# Reading side-chain changes in a nanobody against a DUF1876 protein

The target is a DUF1876 domain-containing protein from Actinomycetes. Its binding site combines an acidic loop with the helical stretch that follows, where charged and hydrophobic side chains sit side by side.

Target sequence: MHTTTWSVEIFIGEHEDHTHAEARLTTAKSGRELSGEGTARRNPSDPDVPEIGDELATARALSDLAHKLLETAADDIGSMTHERVHLYR

Starting nanobody: EVQLVESGGGLVQAGGSLRLSCAASGFTSRFTIFTWYRQAPGKEREWVAAIGSGGSTKYADSVKGRFTISRDNSKNTVYLQMNSLKPEDTAVYYCNVRIIDGGLELKSYWGQGTQVTVSS

Computed backbone of the complex, before any changes:
């Protein structure tokens, strides 16, 4: 059995009514780093609940990272086969 | 179509209790935040209690210890138990839902409101 460990770090910043999250993936292979970003905005007159702020921004960052990871996989496959590869979603 | 229907409002004496209900329909997402707001005559609308899909709750300072928000996911209904009511709690109470869809977009919907009147 062969295993590979990757790490994802979530960085969350809040400024006024905005939350910004960055998800940074570091793969063991080649030390490649990919990042996704997400934001969320709260109306100042609304309650400050985690689902609107930190959690939503983080979910968006992870979704963005997931899409970028798929793009990297398509590029890697294409360069190995000398053919254009299209990943379906 | 998303619909929110509030009920349970009425006239009650100070120190009394009321339980508001908000029946929600017209959406399939389970990622929702319900918030009760209130608006007294001549004042801006203010939030009083919120509950997320994970069950976390938040309360405005003016109602902490007196109001309890809860949800029944099987009925898609949110409740506000209001105890130790004060004349200052007199307002129209509105149910709001914020829905996060599969595209991670936040959409907000409002009910029509229910009147709560607390007499001294």
């Amino acid at each position: 059995m062969h295993t590979t460990t990757w790490s994802v770090e979530i960085f969350i910043g809040e400024h006024e009514d905005h939350t910004h999250a960055e998800a940074r993936l570091t793969t063991a292979k080649s030390g490649r780093e990919l990042s996704g970003e997400g934001t969320a905005r709260r109306n100042p007159s609304d309650p400050d609940v985690p689902e609107i702020g930190d959690e939503l921004a983080t979910a968006r960052a992870l979704s963005d990272l997931a899409h970028k990871l798929l793009e990297t996989a398509a590029d890697d496959i294409g360069s190995m086969t000398h053919e254009r590869v299209h990943l379906y979603r | 179509e998303v619909q929110l229907v509030e009920s349970g409002g009425g006239l009650v004496q100070a120190g009394g209790s009321l339980r508001l209900s908000c029946a929600a329909s017209g959406f399939t997402s389970r990622f929702t935040i319900f918030t009760w707001y209130r608006q007294a005559p001549g004042k801006e609308r203010e939030w009083v209690a919120a509950i997320g899909s994970g069950g976390s709750t938040k309360y405005a300072d003016s109602v902490k210890g007196r109001f309890t928000i809860s949800r029944d996911n099987s009925k898609n209904t949110v409740y506000l138990q209001m105890n130790s009511l004060k004349p200052e709690d007199t307002a129209v109470y509105y149910c709001n839902v914020r829905i996060i869809d599969g595209g991670l977009e936040l959409k907000s919907y409002w009910g029509q409101g229910t009147q709560v009147t607390v007499s001294s």

Every structure and binding effect described here is computed, and none is measured. Residues are numbered sequentially along each chain, without an antibody numbering scheme.

At the start, the binder's T35, W47 and A50 gather around target P47, while its Y37 and R98 make polar contacts with target D46, and its K58 hydrogen-bonds to the backbone of target D48. Along the helix, binder I33 meets target E51, and I100 and L104 of CDR3 cover target L56, A59 and R60.

## 1. G52→A/R98→K

In comparison to the starting design, the binder carrying G52→A/R98→K shows a predicted gain in affinity. In CDR2, alanine's methyl group rests against target E51, which glycine only grazed. In CDR3, lysine keeps the salt bridge to target D46 but gives up arginine's contact with target I52. Either change could be responsible, and both carry forward into the running best.

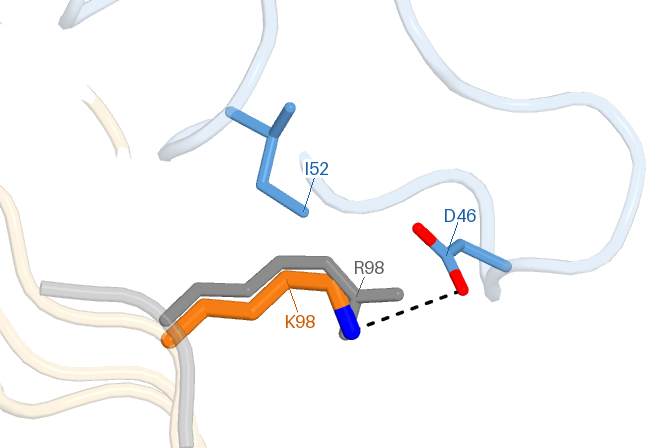
R98→K beside target D46 and I52, with the old side chain in gray, the new one in orange and target residues in blue. Dashes in these pictures mark polar contacts in a single prediction; the description keeps to bonds found in a majority of the models.

## 2. S56→R/L106→F

Checked in silico, S56→R/L106→F looks like a major downgrade. Binder S56 had hydrogen-bonded to target E51, and L106 in CDR3 had brushed target I52, L56 and R60. Both replacements are bulkier, but the candidate cannot be placed reliably on the target, so there are no new contacts to explain the result. The running best stays.

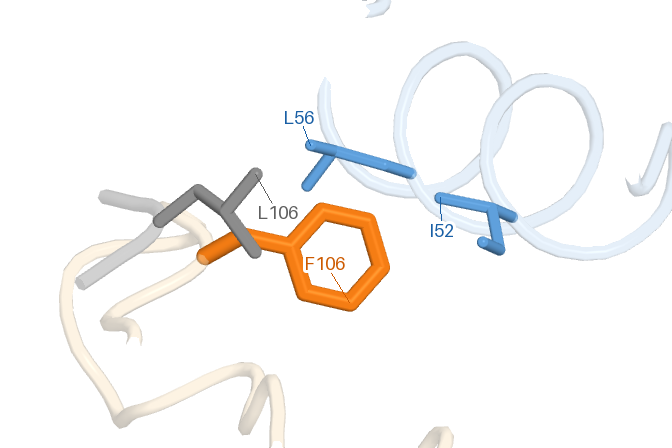
L106→F with target I52 and L56.

## 3. I33→A/S53→R

The computed outcome of I33→A/S53→R against the running best is strongly positive for binding. Shrinking CDR1 position 33 sheds contacts with target V49 and E51 while keeping I52. In CDR2, arginine forms a salt bridge with target E55 where serine had no lasting contact.

Elsewhere, binder T32 reaches target I52, I100 reaches target E55, and E105 pairs with target R60. The smaller side chain and added charge may together seat the binder better along the helix. This candidate becomes the running best.

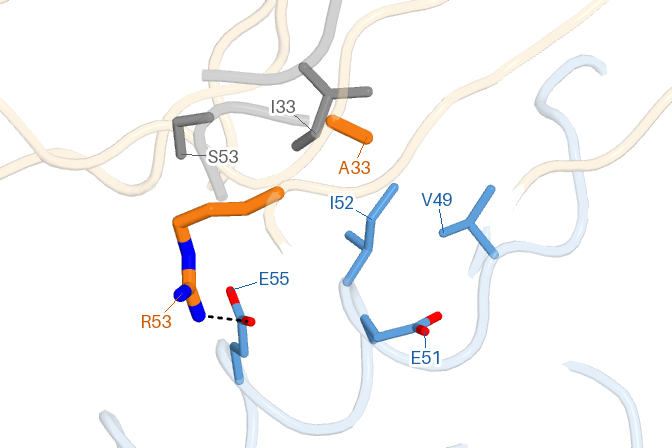
I33→A/S53→R among target V49, E51, I52 and E55.

## 4. A52→L/R53→E

Relative to the running best, the binder carrying A52→L/R53→E shows a large predicted loss of affinity. Glutamate ends the salt bridge and puts a negative charge near target E55, which probably repels it. Leucine adds contact with target V49, but binder A50 leaves target P47 and S56 loses its hydrogen bond to target E51, suggesting a displaced CDR2. Neither change is kept.

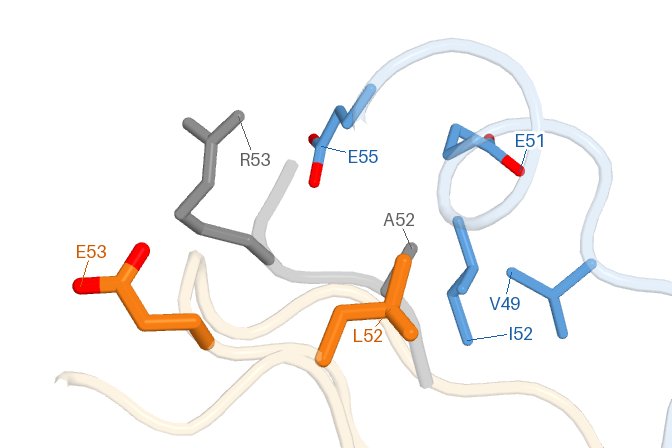
A52→L/R53→E with target V49, E51, I52 and E55.

## 5. R53→H/L104→F

In silico, R53→H/L104→F looks like a steep downgrade. Histidine, shorter and mostly uncharged, does not hold target E55. Phenylalanine keeps the backbone hydrogen bond to target R60, but its packing shifts from target A59 and R60 to A59 and S63. Binder T32 also leaves target I52. The lost charge pair is a plausible cause, though the ring may contribute, and both changes are dropped.

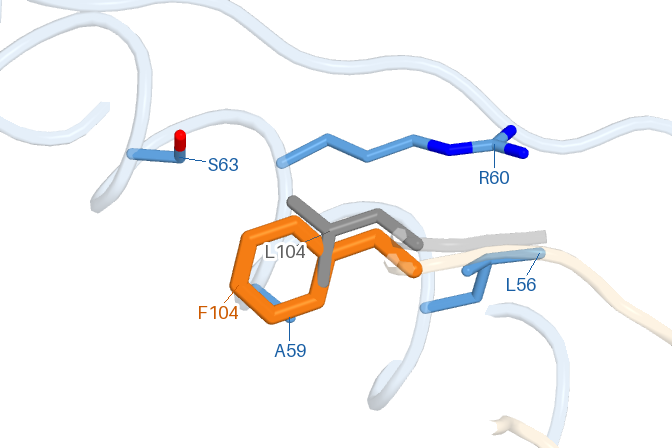
L104→F with target L56, A59, R60 and S63.

## 6. T35→V/S56→N/G102→R

Computed against the running best, T35→V/S56→N/G102→R comes out positive for binding. Valine keeps CDR1's contact with target P47 and replaces a hydroxyl with a methyl, a sensible match for a proline ring. Asparagine retains the hydrogen bond to target E51 and also lies against it. Position 102 in CDR3 has no persistent contact before or after.

Binder T32 gains a hydrogen bond to target E55, while K98 loses packing against target D46 but keeps its salt bridge. The credit cannot be divided, and all three changes join the running best.

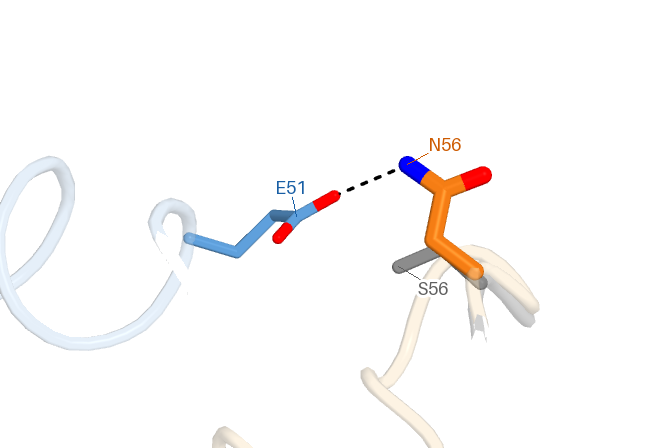
S56→N beside target E51.

## 7. A33→I/A52→G/G103→A

Compared with the running best, the binder carrying A33→I/A52→G/G103→A shows a predicted loss of affinity. The restored isoleucine meets target E51 instead of I52, glycine hardly reaches E51, and CDR3 position 103 stays off the target. Binder T32 loses its hold on target I52 and E55, and N56 its hydrogen bond to E51. The two alanines being replaced may help position these neighbours, and they stay.

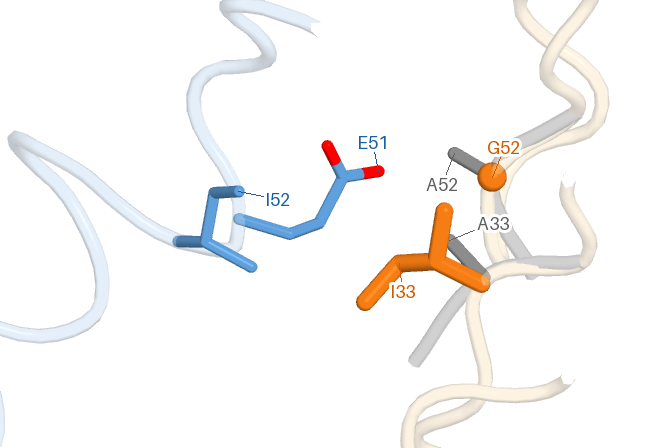
A33→I/A52→G with target E51 and I52, the old binder laid onto the new pose.

## 8. T32→V/A50→I/L106→M

On computation, T32→V/A50→I/L106→M looks like a large downgrade. Valine still touches target I52 but lacks the hydroxyl that bonded to E55. Methionine contacts target L56, where leucine had lain against I52. Isoleucine in CDR2 adds target V49 to its P47 contact, yet binder W47 loses target D46 and A52 loses target E51, perhaps through crowding. The candidate is set aside.

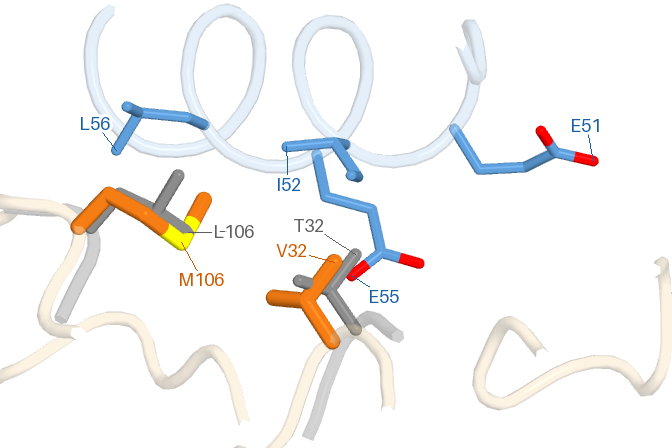
T32→V/L106→M with target E51, I52, E55 and L56.

## 9. N56→S/L104→N

The computed outcome of N56→S/L104→N is essentially flat for binding. Serine keeps the hydrogen bond to target E51 without asparagine's packing. N104 preserves leucine's contacts and adds hydrogen bonds to target S63 and the backbone of A59. These may only repay the cost of taking a polar group out of water, or offset a loss at position 56. The running best stands.

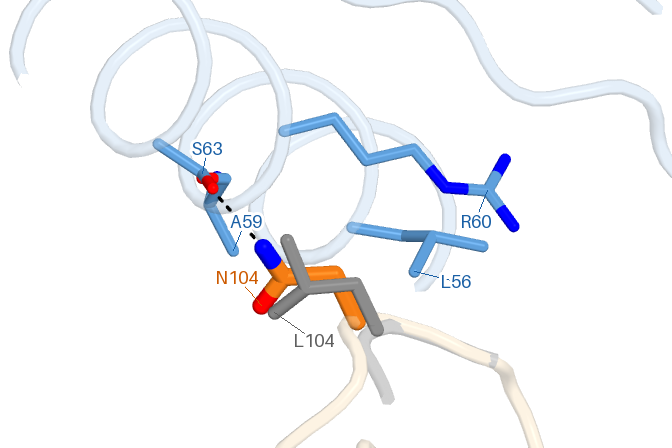
L104→N with target L56, A59, R60 and S63.

## 10. R53→G/I100→T/L104→M

Against the running best, the binder carrying R53→G/I100→T/L104→M shows a sharp drop in predicted affinity. Glycine removes the salt bridge to target E55. Threonine, smaller and more polar than isoleucine, leaves E55 and only skims target L56. Methionine keeps leucine's contacts and extends to target S63, so the losses at 53 and 100 are the likelier causes. Nothing carries forward.

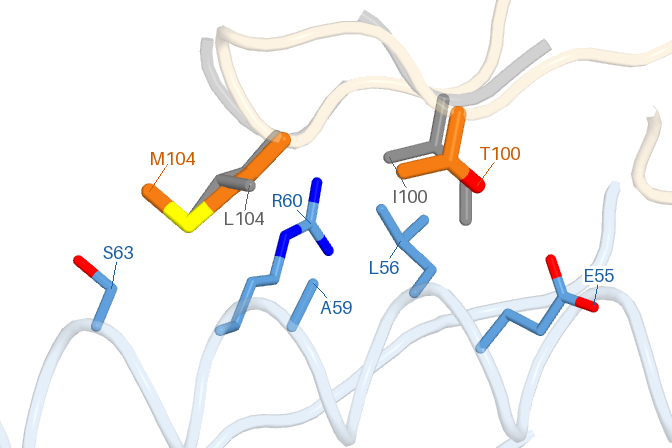
I100→T/L104→M with target E55, L56, A59, R60 and S63.

## 11. I100→L/L104→A

Checked in silico, I100→L/L104→A looks like a substantial downgrade. Leucine at 100 keeps target L56 but trades E55 for A59. Alanine at 104 retains the contacts with target A59 and R60, including the backbone hydrogen bond, with much less side chain to bury. Altered branching and reduced bulk may loosen CDR3's fit on the helix. The running best is unchanged.

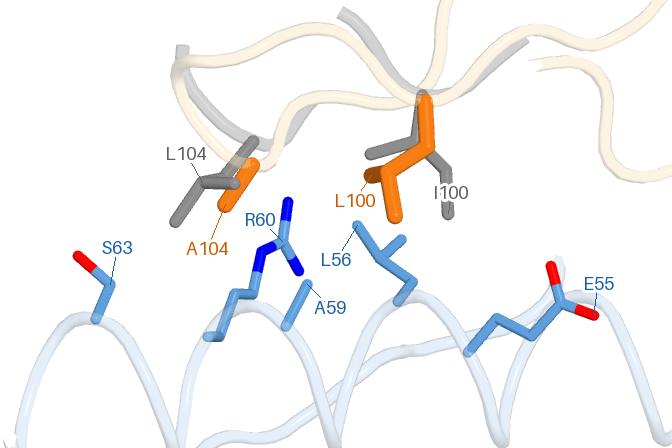
I100→L/L104→A with target E55, L56, A59, R60 and S63.

## 12. R53→W/N56→Y

Computed against the running best, R53→W/N56→Y is about neutral for binding. Tryptophan makes no lasting contact, but binder R30 in CDR1 takes over the salt bridge to target E55. Tyrosine exchanges the hydrogen bond to target E51 for packing across V49, P50 and E51. Binder T32 and K58 lose their hydrogen bonds to the target. Gains and losses apparently balance, and the candidate is not adopted.

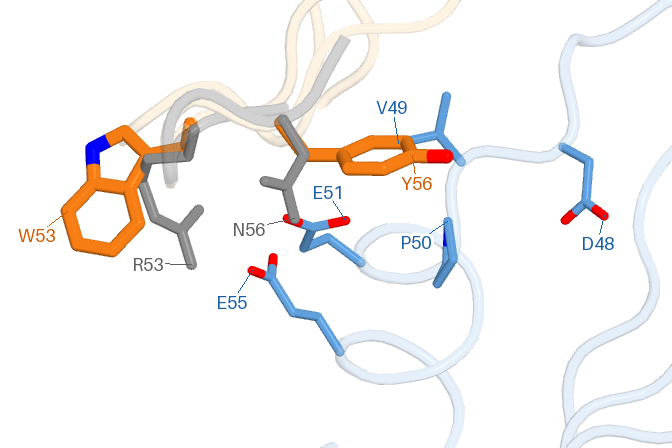
R53→W/N56→Y with target D48, V49, P50, E51 and E55.

## 13. T32→L/L106→V

In comparison to the running best, the binder carrying T32→L/L106→V shows a large predicted loss of affinity. Leucine touches target I52 and E55 but cannot hydrogen-bond to the carboxylate. Valine contacts target L56 in place of I52. Candidate 8 loses the same hydrogen bond and makes the same shift, suggesting that at least one of them matters. Both changes are discarded.

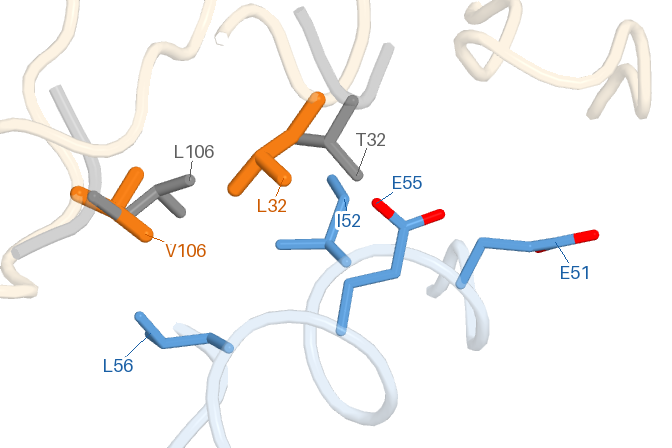
T32→L/L106→V with target E51, I52, E55 and L56.

## 14. A33→T/A52→G

In silico, A33→T/A52→G looks like a downgrade. Threonine adds target V49 to its I52 contact, while glycine only grazes target V49 and E51. Binder G54 gains a backbone hydrogen bond to E51, but T32 loses target I52 and its hydrogen bond to E55, and K58 releases target D48. As in candidate 7, enlarging 33 while trimming 52 seems to unsettle T32. The alanines remain.

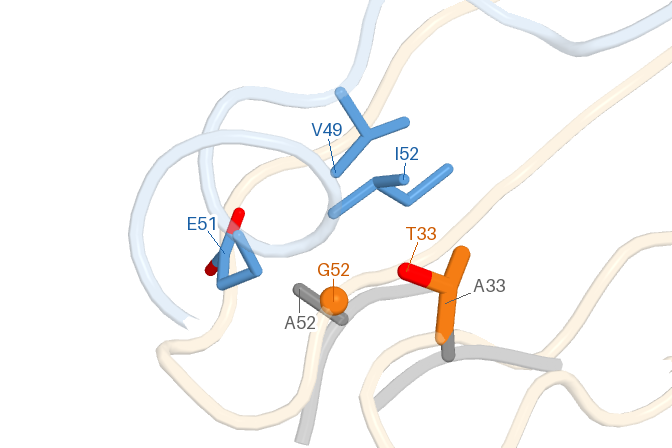
A33→T/A52→G with target V49, E51 and I52.

## 15. R53→Y/K58→N

The computed outcome of R53→Y/K58→N is roughly flat for binding. Tyrosine does not engage the target, and binder R30 again pairs with target E55 as T32 loses its hydrogen bond there. Asparagine keeps lysine's hydrogen bond to the backbone of target D48, a contact that needs no charge. Binder W47 adds a hydrogen bond to the backbone of target D46, and K98 touches target P47. The substitute contacts may compensate, and the running best stays.

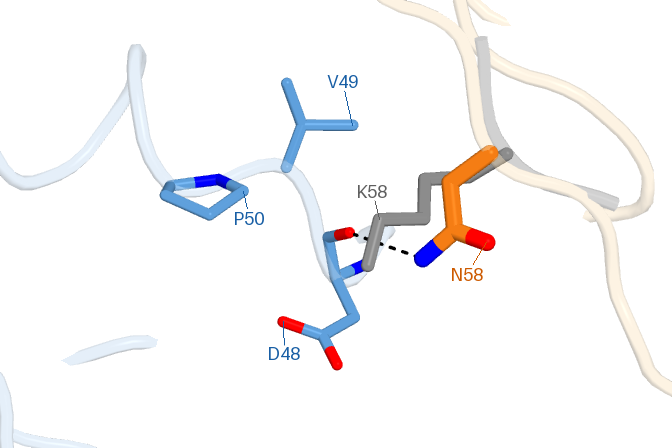
K58→N with target D48, V49 and P50.

## 16. E105→Y/L106→T

Relative to the running best, the binder carrying E105→Y/L106→T shows a severe loss of predicted affinity. Tyrosine gives up the salt bridge to target R60 and only brushes L56 and R60. Threonine scarcely reaches target I52, which leucine had covered. The hydrogen bonds from binder T32 and K58 also disappear. Losing adjacent charged and hydrophobic anchors probably weakens CDR3's grip, and neither change is kept.

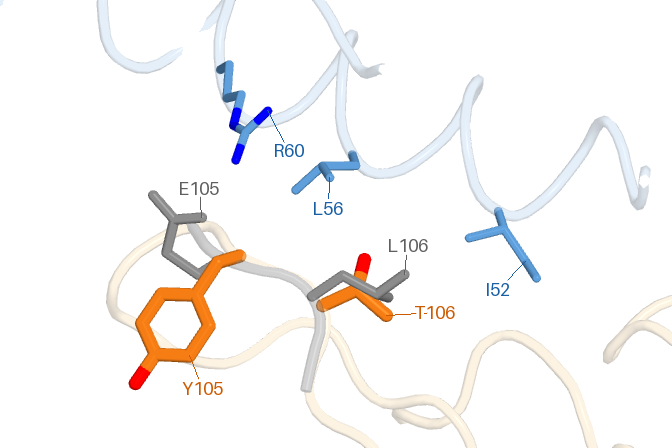
E105→Y/L106→T with target I52, L56 and R60.

## 17. R53→K/L104→I

Checked in silico, R53→K/L104→I looks like a downgrade. Lysine is positive but fails to sustain the salt bridge to target E55, perhaps lacking arginine's reach and broad bonding group. Isoleucine still lies against target A59 and R60 but loses the backbone hydrogen bond to R60. Binder K98 gains contact with target I52, while N56 loses packing against target E51. The running best stands.

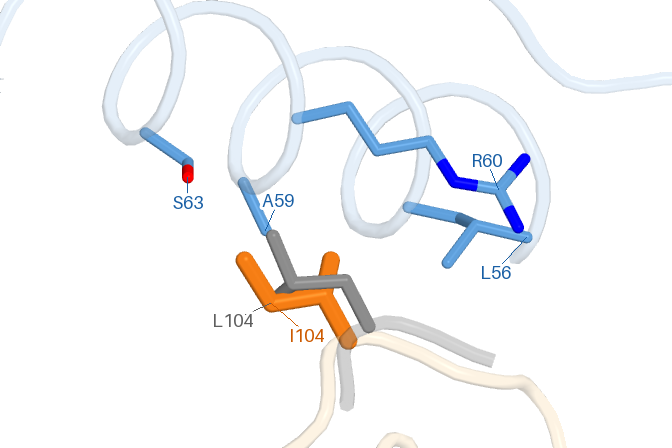
L104→I with target L56, A59, R60 and S63.

## What the target wants from a binder

The best design overall is candidate 6, carrying I33→A/T35→V/G52→A/S53→R/S56→N/R98→K/G102→R. It is predicted to bind far better than the starting design, with a confidently modelled interface.

Final nanobody: EVQLVESGGGLVQAGGSLRLSCAASGFTSRFTAFVWYRQAPGKEREWVAAIARGGNTKYADSVKGRFTISRDNSKNTVYLQMNSLKPEDTAVYYCNVKIIDRGLELKSYWGQGTQVTVSS

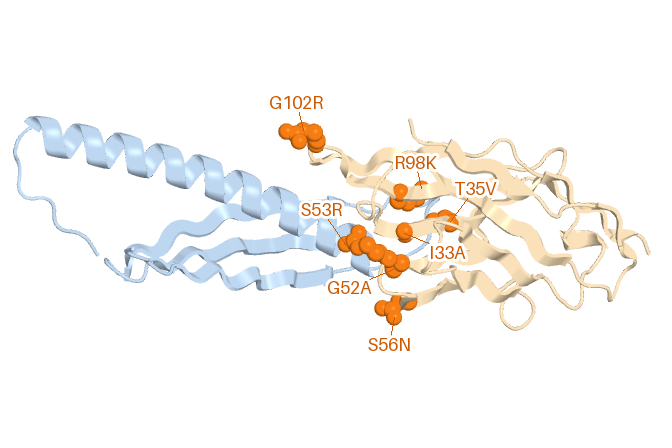
The whole final complex, with the target in pale blue, the binder in pale orange and the side chains that differ from the start as orange spheres.

At the target's loop, the predictions favor surrounding P47 with the binder's nonpolar V35, W47 and A50, and meeting D46 with the binder's Y37 and a positive side chain at 98. Binder position 58 supplies a hydrogen bond to the backbone of target D48, through either lysine or asparagine.

Along the helix, they favor small alanines at binder positions 33 and 52, a hydrogen-bonding side chain at 56 for target E51, and threonine at 32 for target I52 and E55. Target E55 appears to want an arginine partner, normally binder R53. The candidates that replace R53 without a predicted loss are those in which R30 steps in.

In CDR3, the predictions favor I100 over target L56, glutamate at 105 opposite target R60, and leucine at 106 against target I52. Position 104 suits leucine, or possibly asparagine, with its backbone bonded to target R60.

They disfavor a negative charge at binder position 53, extra bulk at 33, 50 or 52, and replacement of T32, I100, E105 or L106. Because every candidate combines changes, these preferences are inferences from the pattern as a whole.